# Binding a Greasy Patch Beside a Basic Rim: A Nanobody on a Sulfur Carrier Protein

The target is the bacterial molybdopterin synthase sulfur carrier subunit, a small protein whose C-terminal Gly-Gly carries sulfur for molybdenum cofactor synthesis. The site chosen here poses a mixed chemical problem. Exposed aliphatic and aromatic side chains ask for nonpolar cover, two basic residues lie close by, and the glycine-rich tail offers little except backbone. The binder, a nanobody, must satisfy all three.

Target sequence: MKILFFGRLKDITGVEEIEINGHENLESLKKFLIEKFPGLRREVFTIAINFEIAGDDIKLKQDDEIALLPPIAGG

Starting nanobody: QVQLQESGGGLVQPGGSLRLSCAASGRTSSTLAMSWFRQAPGKEREFVAVAYVRGGIKFYADSVQGRFTVSRDDAKNTVYLQMNSLKPEDTAVYYCAIYLEDSETPEPDYWGQGTQVTVSA

Predicted complex (target, then binder):
């Protein structure tokens, strides 16, 4: 699965994207990302899966494209 | 410094369509996202839609989901808002906003001057 980092999150990870083995759920994915990039542990970010905002209970697929987005205000 | 110029506003009947444009100029090479907000008379400015420059990622306010479409032309650094099935409640000044990659806050870094959209019988 492909992981994309946006805005300040790129500065924290040092990369724009990574390709990793698939995870079944967001909890597993977040744990892996924080272990790989500890600076993410204290960051607030939104997760989009295949161009849509993800709910907490979404199941992940091996070919998903996942974006970590800095929060942007609705006003 | 970035300048934003909206266009395409006007008067339209309920059920009609309009297409707004917002061109960004200046130091735009580090654009994260471009968005639309609106402000109706007597109300606070509210989010309408956002388009990120990478990945085709777009979000919409619930009140416009399915009726409005945001898009971007990367070569022109321009964001568009296609507004269909317009309602009187959509009457507002529509503002373009831009988020830069190096922004430290969730607030837009620059705003346009706005374009009026009026939906009236």
């Amino acid at each position: 699965m492909k992981i994309l980092f946006f805005g300040r999150l790129k500065d924290i990870t040092g990369v724009e994207e990574i390709e990793i083995n698939g995870h079944e759920n967001l909890e597993s994915l977040k744990k892996f990302l924080i272990e790989k990039f500890p600076g993410l542990r204290r960051e607030v970010f939104t997760i989009a899966i295949n161009f849509e905002i993800a709910g907490d209970d979404i199941k992940l697929k091996q070919d998903d494209e996942i974006a970590l987005l800095p929060p942007i205000a609705g006003g | 410094q970035v300048q934003l110029q909206e266009s395409g506003g006007g008067l339209v009947q309920p059920g009609g369509s309009l297409r707004l444009s917002c061109a960004a100029s200046g130091r735009t090479s580090s654009t994260l996202a471009m968005s639309w907000f609106r402000q109706a008379p007597g109300k606070e400015r509210e989010f309408v839609a956002v388009a990120y420059v990478r990945g085709g990622i777009k979000f919409y306010a619930d009140s416009v989901q399915g009726r409005f479409t945001v898009s971007r032309d990367d070569a022109k650094n321009t964001v568009y808002l296609q507004m269909n099935s317009l309602k009187p409640e959509d009457t507002a000044v529509y503002y373009c906003a831009i988020y830069l990659e190096d922004s430290e806050t969730p607030e837009p870094d620059y705003w346009g001057q706005g374009t009026q959209v009026t939906v009236s019988a």

Both chains are numbered sequentially from their first residue, so the nanobody numbers follow no antibody scheme. No measured affinities support what follows: structures and outcomes alike are computed predictions.

In the starting model, binder residues Y52, I57 and F59 in CDR2 cover a nonpolar patch formed by target residues F6, A48, F51, I53 and L69. V50, Y52, Y99 and P106 meet target I72. E101 in CDR3 forms a salt bridge with target K10. Each design below modifies the incumbent, the best design so far, which is replaced only by a design predicted to bind better.

## CDR2 arginine and the CDR3 loop

The first design combines R54H in CDR2 with P106A in CDR3. This variant of the binder is predicted to lose affinity. In the incumbent, R54 lies against target F6, and its side chain hydrogen-bonds to the backbone of F5 and E16, though it also sits near the like charge of K10. P106 touches I72 and pairs backbone to backbone with A73. The variant's modelled pose is too uncertain to show what replaces these contacts. Both new side chains are smaller, so contact may simply shrink; the two changes cannot be separated.

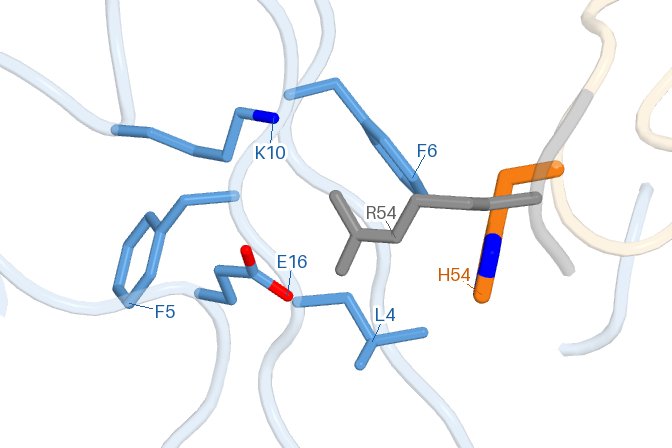
Close-up of R54H, with the old side chain in gray, the new one in orange and target residues L4, F5, F6, K10 and E16 in blue. Here and below, any dashes link polar atoms that lie close in one sampled model; the discussion ignores those that don't recur across predictions.

The next design pairs G56V with Y99R. Following these changes, the target is predicted to be bound worse than by the incumbent. G56 makes only slight contact with target F51. Y99 does more, resting against I72 while its side chain hydrogen-bonds to the backbone of A73. No reliable new contacts can be read from the model. Arginine probably suits the nonpolar face of I72 poorly because it is charged, but G56V may share the blame.

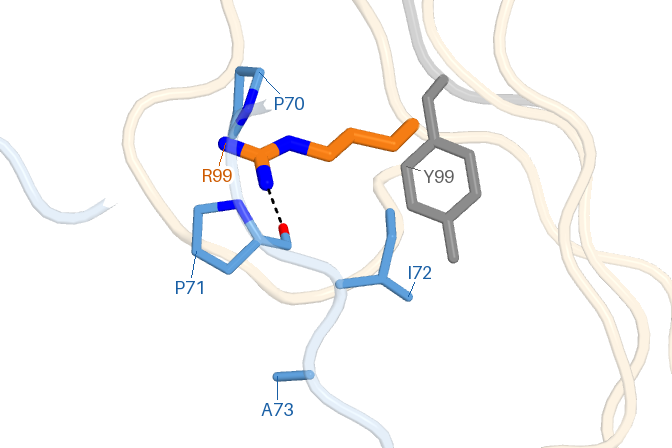
Close-up of Y99R, with target residues P70, P71, I72 and A73.

Four changes now come together: R54L, G56F, Y99F and E101S. Checked in silico, the set looks like a binder downgrade. It alters the arginine near F6 and K10, the glycine beside F51, the tyrosine on I72 and the glutamate paired with K10. The variant's own interface is not clearly resolved. One likely cost is electrostatic, since serine has no charge to offer K10, but the other three changes remain possible contributors.

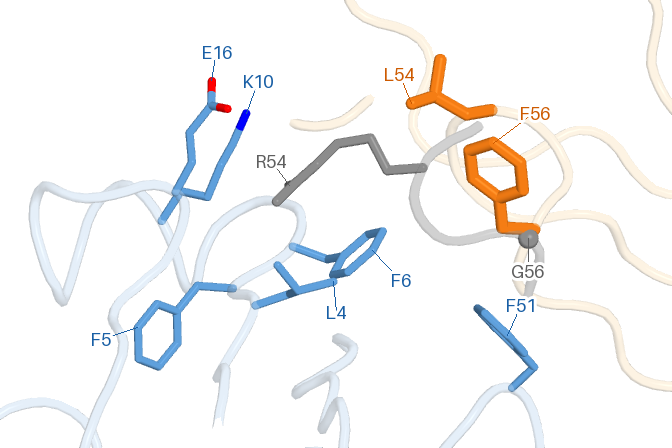
Close-up of R54L and G56F, the variant laid onto the earlier design's pose, with target residues L4, F5, F6, K10, E16 and F51.

## The aromatic rings of CDR2

This design carries F59Y in CDR2 and E104D in CDR3. Swap in both and the binder ends up, by prediction, a weaker binder. F59 sits against target A48, I53 and L69, whereas E104 has no steady contact to lose. The new pose is too doubtful to interpret. Tyrosine is slightly larger than phenylalanine, and the added hydroxyl may not fit well here, although the pair was not tested separately.

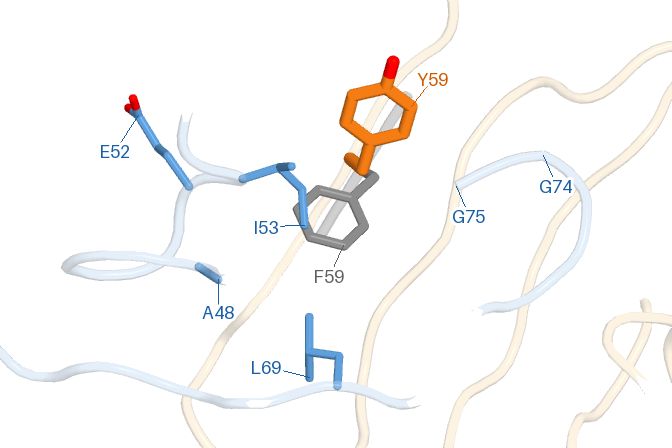
Close-up of F59Y, with target residues A48, E52, I53, L69, G74 and G75.

Next come Y52D in CDR2 and E107Q in CDR3. Within the binder, this pair of changes is predicted to decrease affinity for the target. Y52 covers F6, L69 and I72, all nonpolar, while E107 only grazes A73. The model gives no dependable replacement contacts. Aspartate removes the aromatic ring and brings a charge to a greasy surface, which probably hurts, though E107Q cannot be formally cleared.

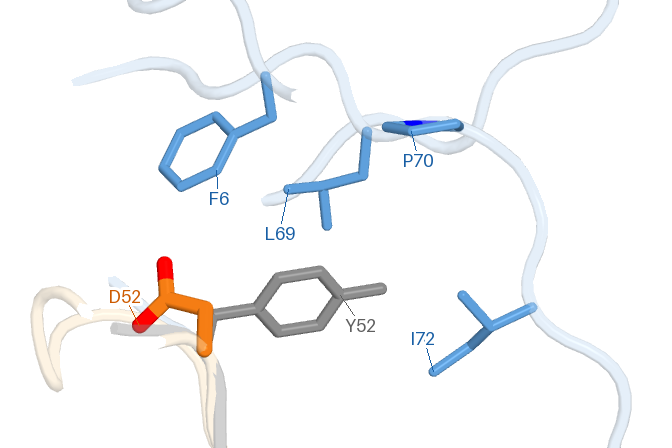
Close-up of Y52D, the variant laid onto the earlier design's pose, with target residues F6, L69, P70 and I72.

## The CDR2 glycines

G55A is a single change, adding one methyl group in CDR2. Binding with G55A is predicted to improve, and the design becomes the incumbent. G55 makes slight contact with target F51; A55 lightly touches L4, F6 and F51. Elsewhere, the E101 side chain gains a hydrogen bond to the backbone of G7, while I57 loses its contact with L69. The extra nonpolar surface beside nonpolar neighbors plausibly helps.

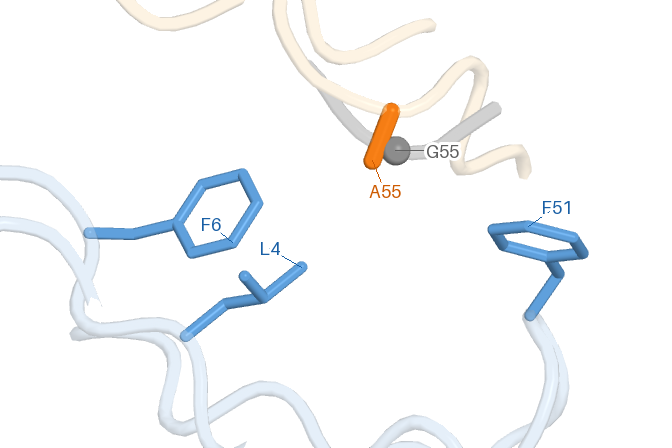
Close-up of G55A, with target residues L4, F6 and F51.

## Four anchors across the loops

One design changes L32G in CDR1, F59A in CDR2, and E101S and P106K in CDR3. This variant is predicted to lose a great deal of affinity. In the incumbent, L32 touches F6; F59 covers A48, E52, I53 and L69; E101 holds K10 and the backbone of G7; and P106 meets I72 and pairs with A73. The variant has no trustworthy modelled interface. Losing so much side chain at once is a reasonable explanation, but no single change can be held responsible.

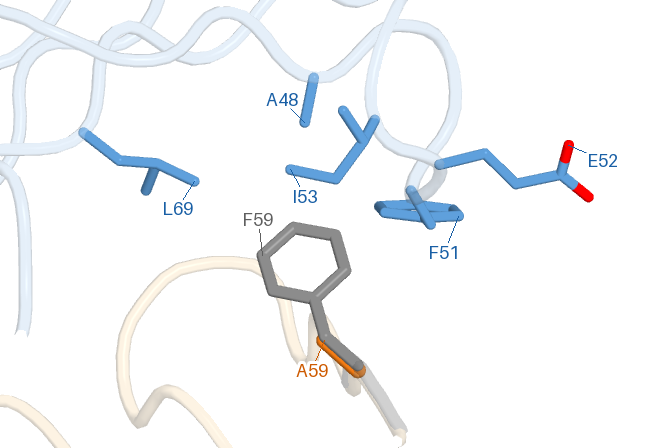
Close-up of F59A, the variant laid onto the earlier design's pose, with target residues A48, F51, E52, I53 and L69.

The following design joins G56H to P106G. With them, the target is predicted to be bound worse than by the incumbent. G56 now has no steady contact, while P106 lies on I72 and shares a backbone pairing with A73. How the variant sits is unclear. Glycine has no side chain to cover I72, a possible cost in this setting, but the effect of G56H is not isolated.

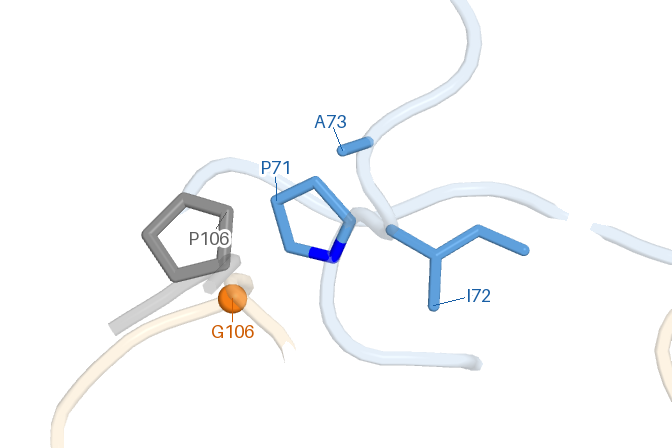
Close-up of P106G, with target residues P71, I72 and A73.

## Positions 57 and 59 in CDR2

I57V and F59H both reduce the size of a CDR2 side chain. Checked in silico, the pair looks like a binder upgrade, and both changes are carried forward. I57 had touched F6 and F51; V57 reaches A48, F51, I53 and L69. H59 keeps I53 and adds G75, giving up A48, E52 and L69. Nearby, L32 moves from F6 to P70, A55 settles on F6, and the Y52 side chain trades F6 for a hydrogen bond to the backbone of P70. R54 loses its bond to the backbone of F5. The smaller side chains may let CDR2 cover the patch differently, with credit shared between them.

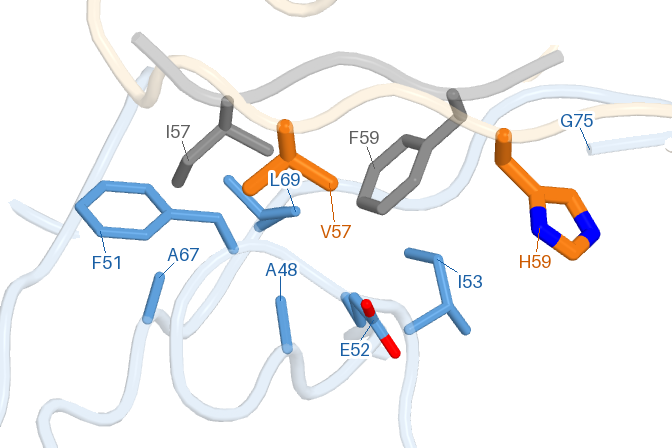
Close-up of I57V and F59H, with target residues A48, F51, E52, I53, A67, L69 and G75.

## Around target I72

The next design introduces four aromatic residues: V50Y, R54Y, Y99W and P106W. Swap them in and the binder ends up a much weaker one, according to the prediction. Many contacts nevertheless survive. Y50 and W99 still meet I72, with the Y50 side chain also bonding to its backbone, and Y54 still meets F6. P106, however, had touched P71, I72 and A73 and paired with the backbone of A73; W106 instead touches V44 and P71, without that pairing. F47 also loses G75. The bulk of W106 may disturb the loop, though four changes arrive together.

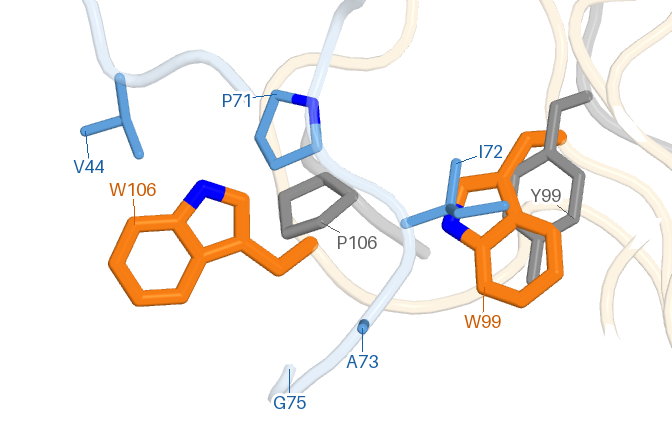
Close-up of P106W and Y99W, with target residues V44, P71, I72, A73 and G75.

V50T is tested alone. Within the binder, this change is predicted to decrease affinity for the target. T50 still rests on I72, as V50 did. Y99 gains a side-chain bond to the backbone of A73, and F37 reaches A73. Against that, F47 loses G75, P106 loses A73, and Y52 loses its bond to the backbone of P70. Threonine is close to valine in size but more polar, which may suit I72 slightly less well.

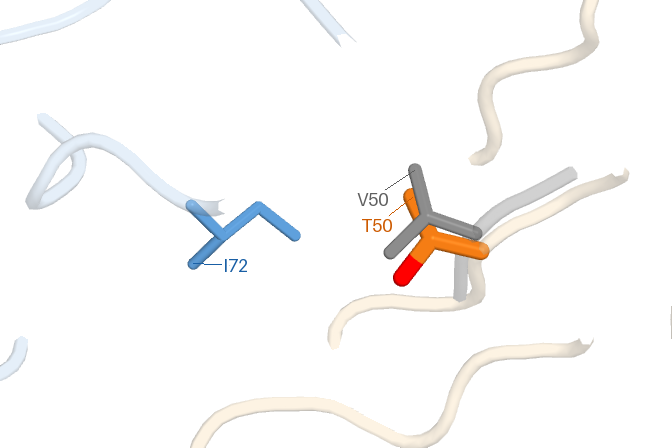
Close-up of V50T, with target residue I72.

Y99I and S103N are then tried together in CDR3. Binding with this pair is predicted to hold about level, so the incumbent stays in place. I99 keeps the contact with I72, and N103 touches R8 as lightly as S103 did. Framework residue F37 gains I72, A73 and G74, while F47 loses G74 and G75 and P106 loses I72. Isoleucine is itself nonpolar, which probably explains why it can stand in for tyrosine against I72.

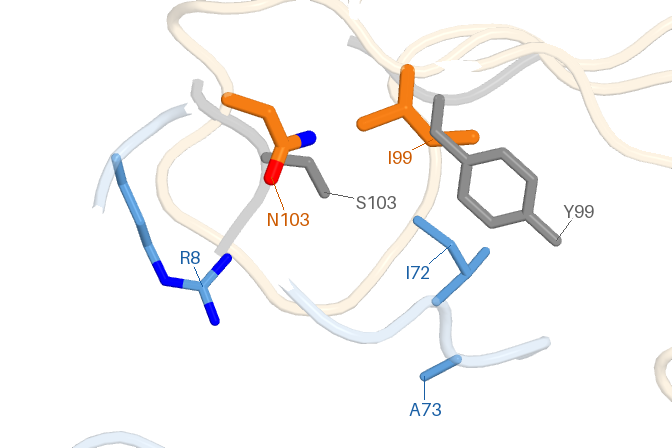
Close-up of Y99I and S103N, with target residues R8, I72 and A73.

Four CDR2 changes follow: V50K, Y52N, A55M and V57I. This variant is predicted to lose affinity heavily. The incumbent residues cover I72 from positions 50 and 52, F6 from 55, and A48, F51, I53 and L69 from 57. The variant's contacts cannot be read with confidence. A lysine charge facing I72 is a likely problem, but any of the other changes may add to it.

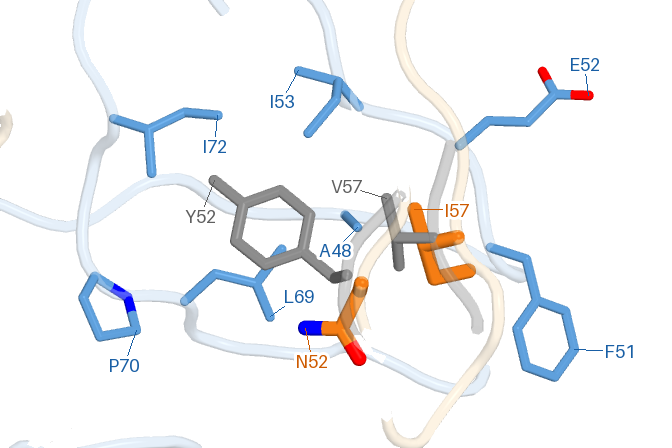
Close-up of V57I and Y52N, the variant laid onto the earlier design's pose, with target residues A48, F51, E52, I53, L69, P70 and I72.

## The F51 and R8 edges

G56H returns, now with S103N. Following these changes, the target is predicted to be bound better than by the incumbent, so both are kept. G56 had only brushed F51; H56 lies firmly against it. N103 remains in slight contact with R8, and neighboring E104 now reaches R8 too. The aromatic ring of histidine plausibly suits the phenylalanine, although S103N may also contribute.

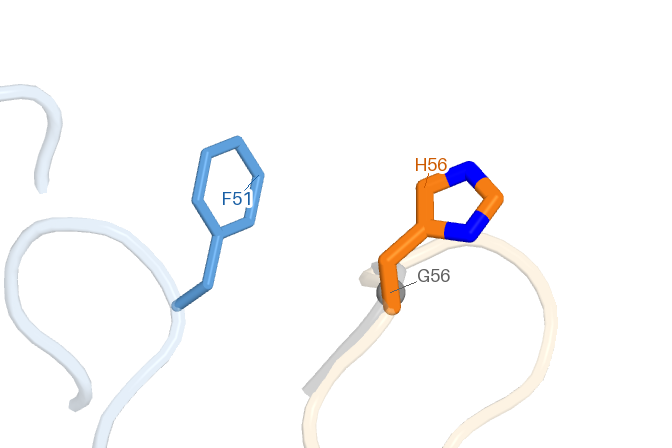
Close-up of G56H, with target residue F51.

R54W and Y99K make up the next design. Checked in silico, it looks like a severe binder downgrade. R54 touches F6 near the like charge of K10, and Y99 covers I72. The variant yields no clear picture of its contacts. As with arginine earlier, a charged side chain at 99 is probably a poor match for I72, but R54W is not exonerated.

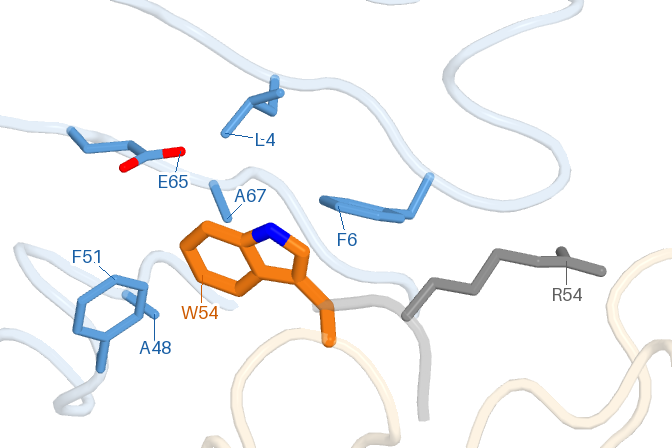
Close-up of R54W, with target residues L4, F6, A48, F51, E65 and A67.

## CDR3 against the glycine-rich tail

This design combines V50T, Y99I, L100E and P106G. Swap in all four and the binder ends up, by prediction, a stronger binder; it becomes the incumbent. T50 and I99 both keep I72. Position 100 has no steady contact before or after. P106 had touched A73 and paired with its backbone; G106 keeps only the pairing, while E107 now rests on A73. So little changes that the contacts do not explain the gain. V50T looked unfavorable alone, and P106G did so beside G56H, so the surrounding sequence seems to matter.

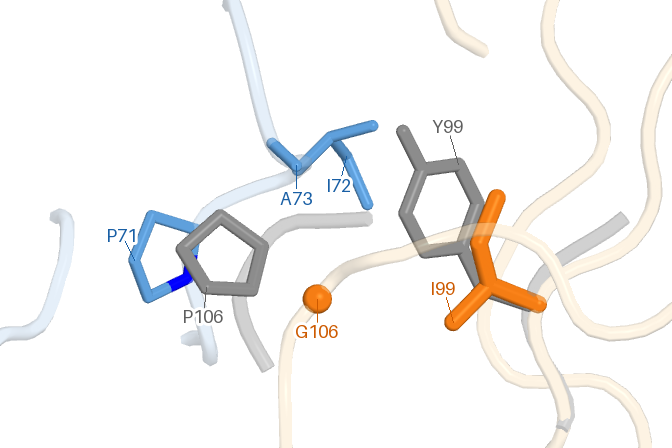
Close-up of P106G and Y99I, with target residues P71, I72 and A73.

## CDR1 and its neighbors

L32N and S35K in CDR1 are joined by A55G and H59Y in CDR2. Within the binder, this set is predicted to decrease affinity sharply. L32 touches P70, S35 lies lightly beside I72, A55 meets F6 and H59 meets I53. The new pose is too uncertain to describe. A55G removes the methyl group that had helped when added alone, so some loss is unsurprising; the remainder cannot be divided among the other changes.

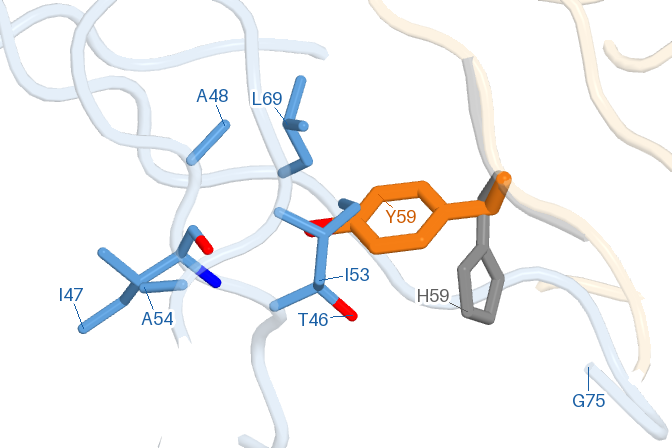
Close-up of H59Y, the variant laid onto the earlier design's pose, with target residues T46, I47, A48, I53, A54, L69 and G75.

L32D and E101N together remove one acid and introduce another. Binding with this pair is predicted to worsen greatly. D32 gives up P70 but touches F6, forms a salt bridge with K10 and bonds through its side chain to the backbone of G7. E101 had held K10 by a salt bridge, bonded to the backbone of G7 and paired with that of R8. N101 instead bonds to K10 through its backbone, and to K10 and E16 through its side chain. F37 gains A73 and G74, and R45 bonds to the backbone of G74, but F47 loses I72, G74 and G75. The new polar contacts perhaps fail to repay the lost nonpolar ones.

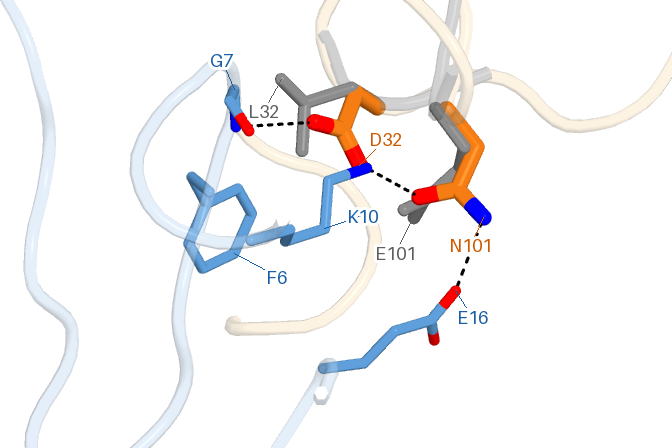
Close-up of E101N and L32D, the old binder laid onto the new pose, with target residues F6, G7, K10 and E16.

## The whole interface

The best design overall is therefore the one that brought in V50T, Y99I, L100E and P106G, on top of G55A, I57V, F59H, G56H and S103N. It is predicted to bind far better than the starting nanobody, through a confidently modelled interface.

Final nanobody: QVQLQESGGGLVQPGGSLRLSCAASGRTSSTLAMSWFRQAPGKEREFVATAYVRAHVKHYADSVQGRFTVSRDDAKNTVYLQMNSLKPEDTAVYYCAIIEEDNETGEPDYWGQGTQVTVSA

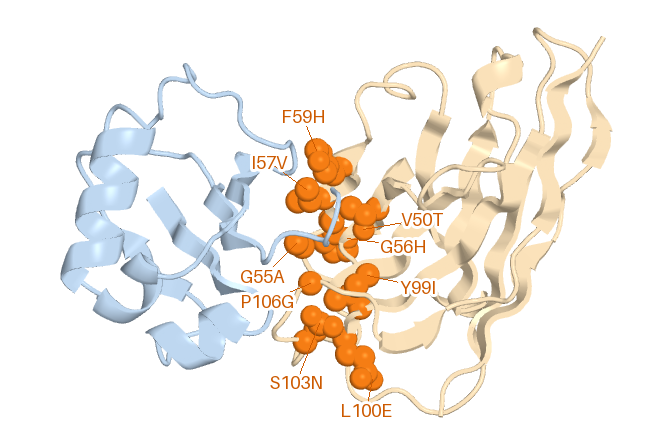
The whole final complex, with the target in pale blue, the binder in pale orange and the side chains that differ from the start as orange spheres.

## What this target wants from a binder

The predictions favor nonpolar cover over I72, supplied by framework residues F37 and F47 together with positions 50, 52 and 99. At 99, isoleucine serves at least as well as tyrosine, while both designs with a basic residue there score poorly. At 50, threonine is unfavorable alone yet acceptable in the final combination. Y52 is best kept: aspartate and asparagine appear only in weakened designs.

Over F6, F51 and I53, modest side chains are favored. Alanine at 55 has the clearest support, having been tested alone. Histidine at 56, valine at 57 and histidine at 59 each arrived with a partner, so their separate worth is less certain. Tyrosine at 59 is best avoided, since both designs carrying it weaken.

For K10, the predictions favor an acid at 101; every design that replaces E101 loses, though always alongside other changes. Leucine at 32 is likewise worth keeping. R54 is harder to judge: it sits near a like charge, yet none of its replacements appears in an improved design.

Along the tail, position 106 seems to need a backbone pairing with A73 more than a large side chain. Glycine keeps that pairing in the final design, whereas tryptophan loses it. Above all, the predictions advise against placing charge over I72, and against assuming that a change will behave the same way in every background.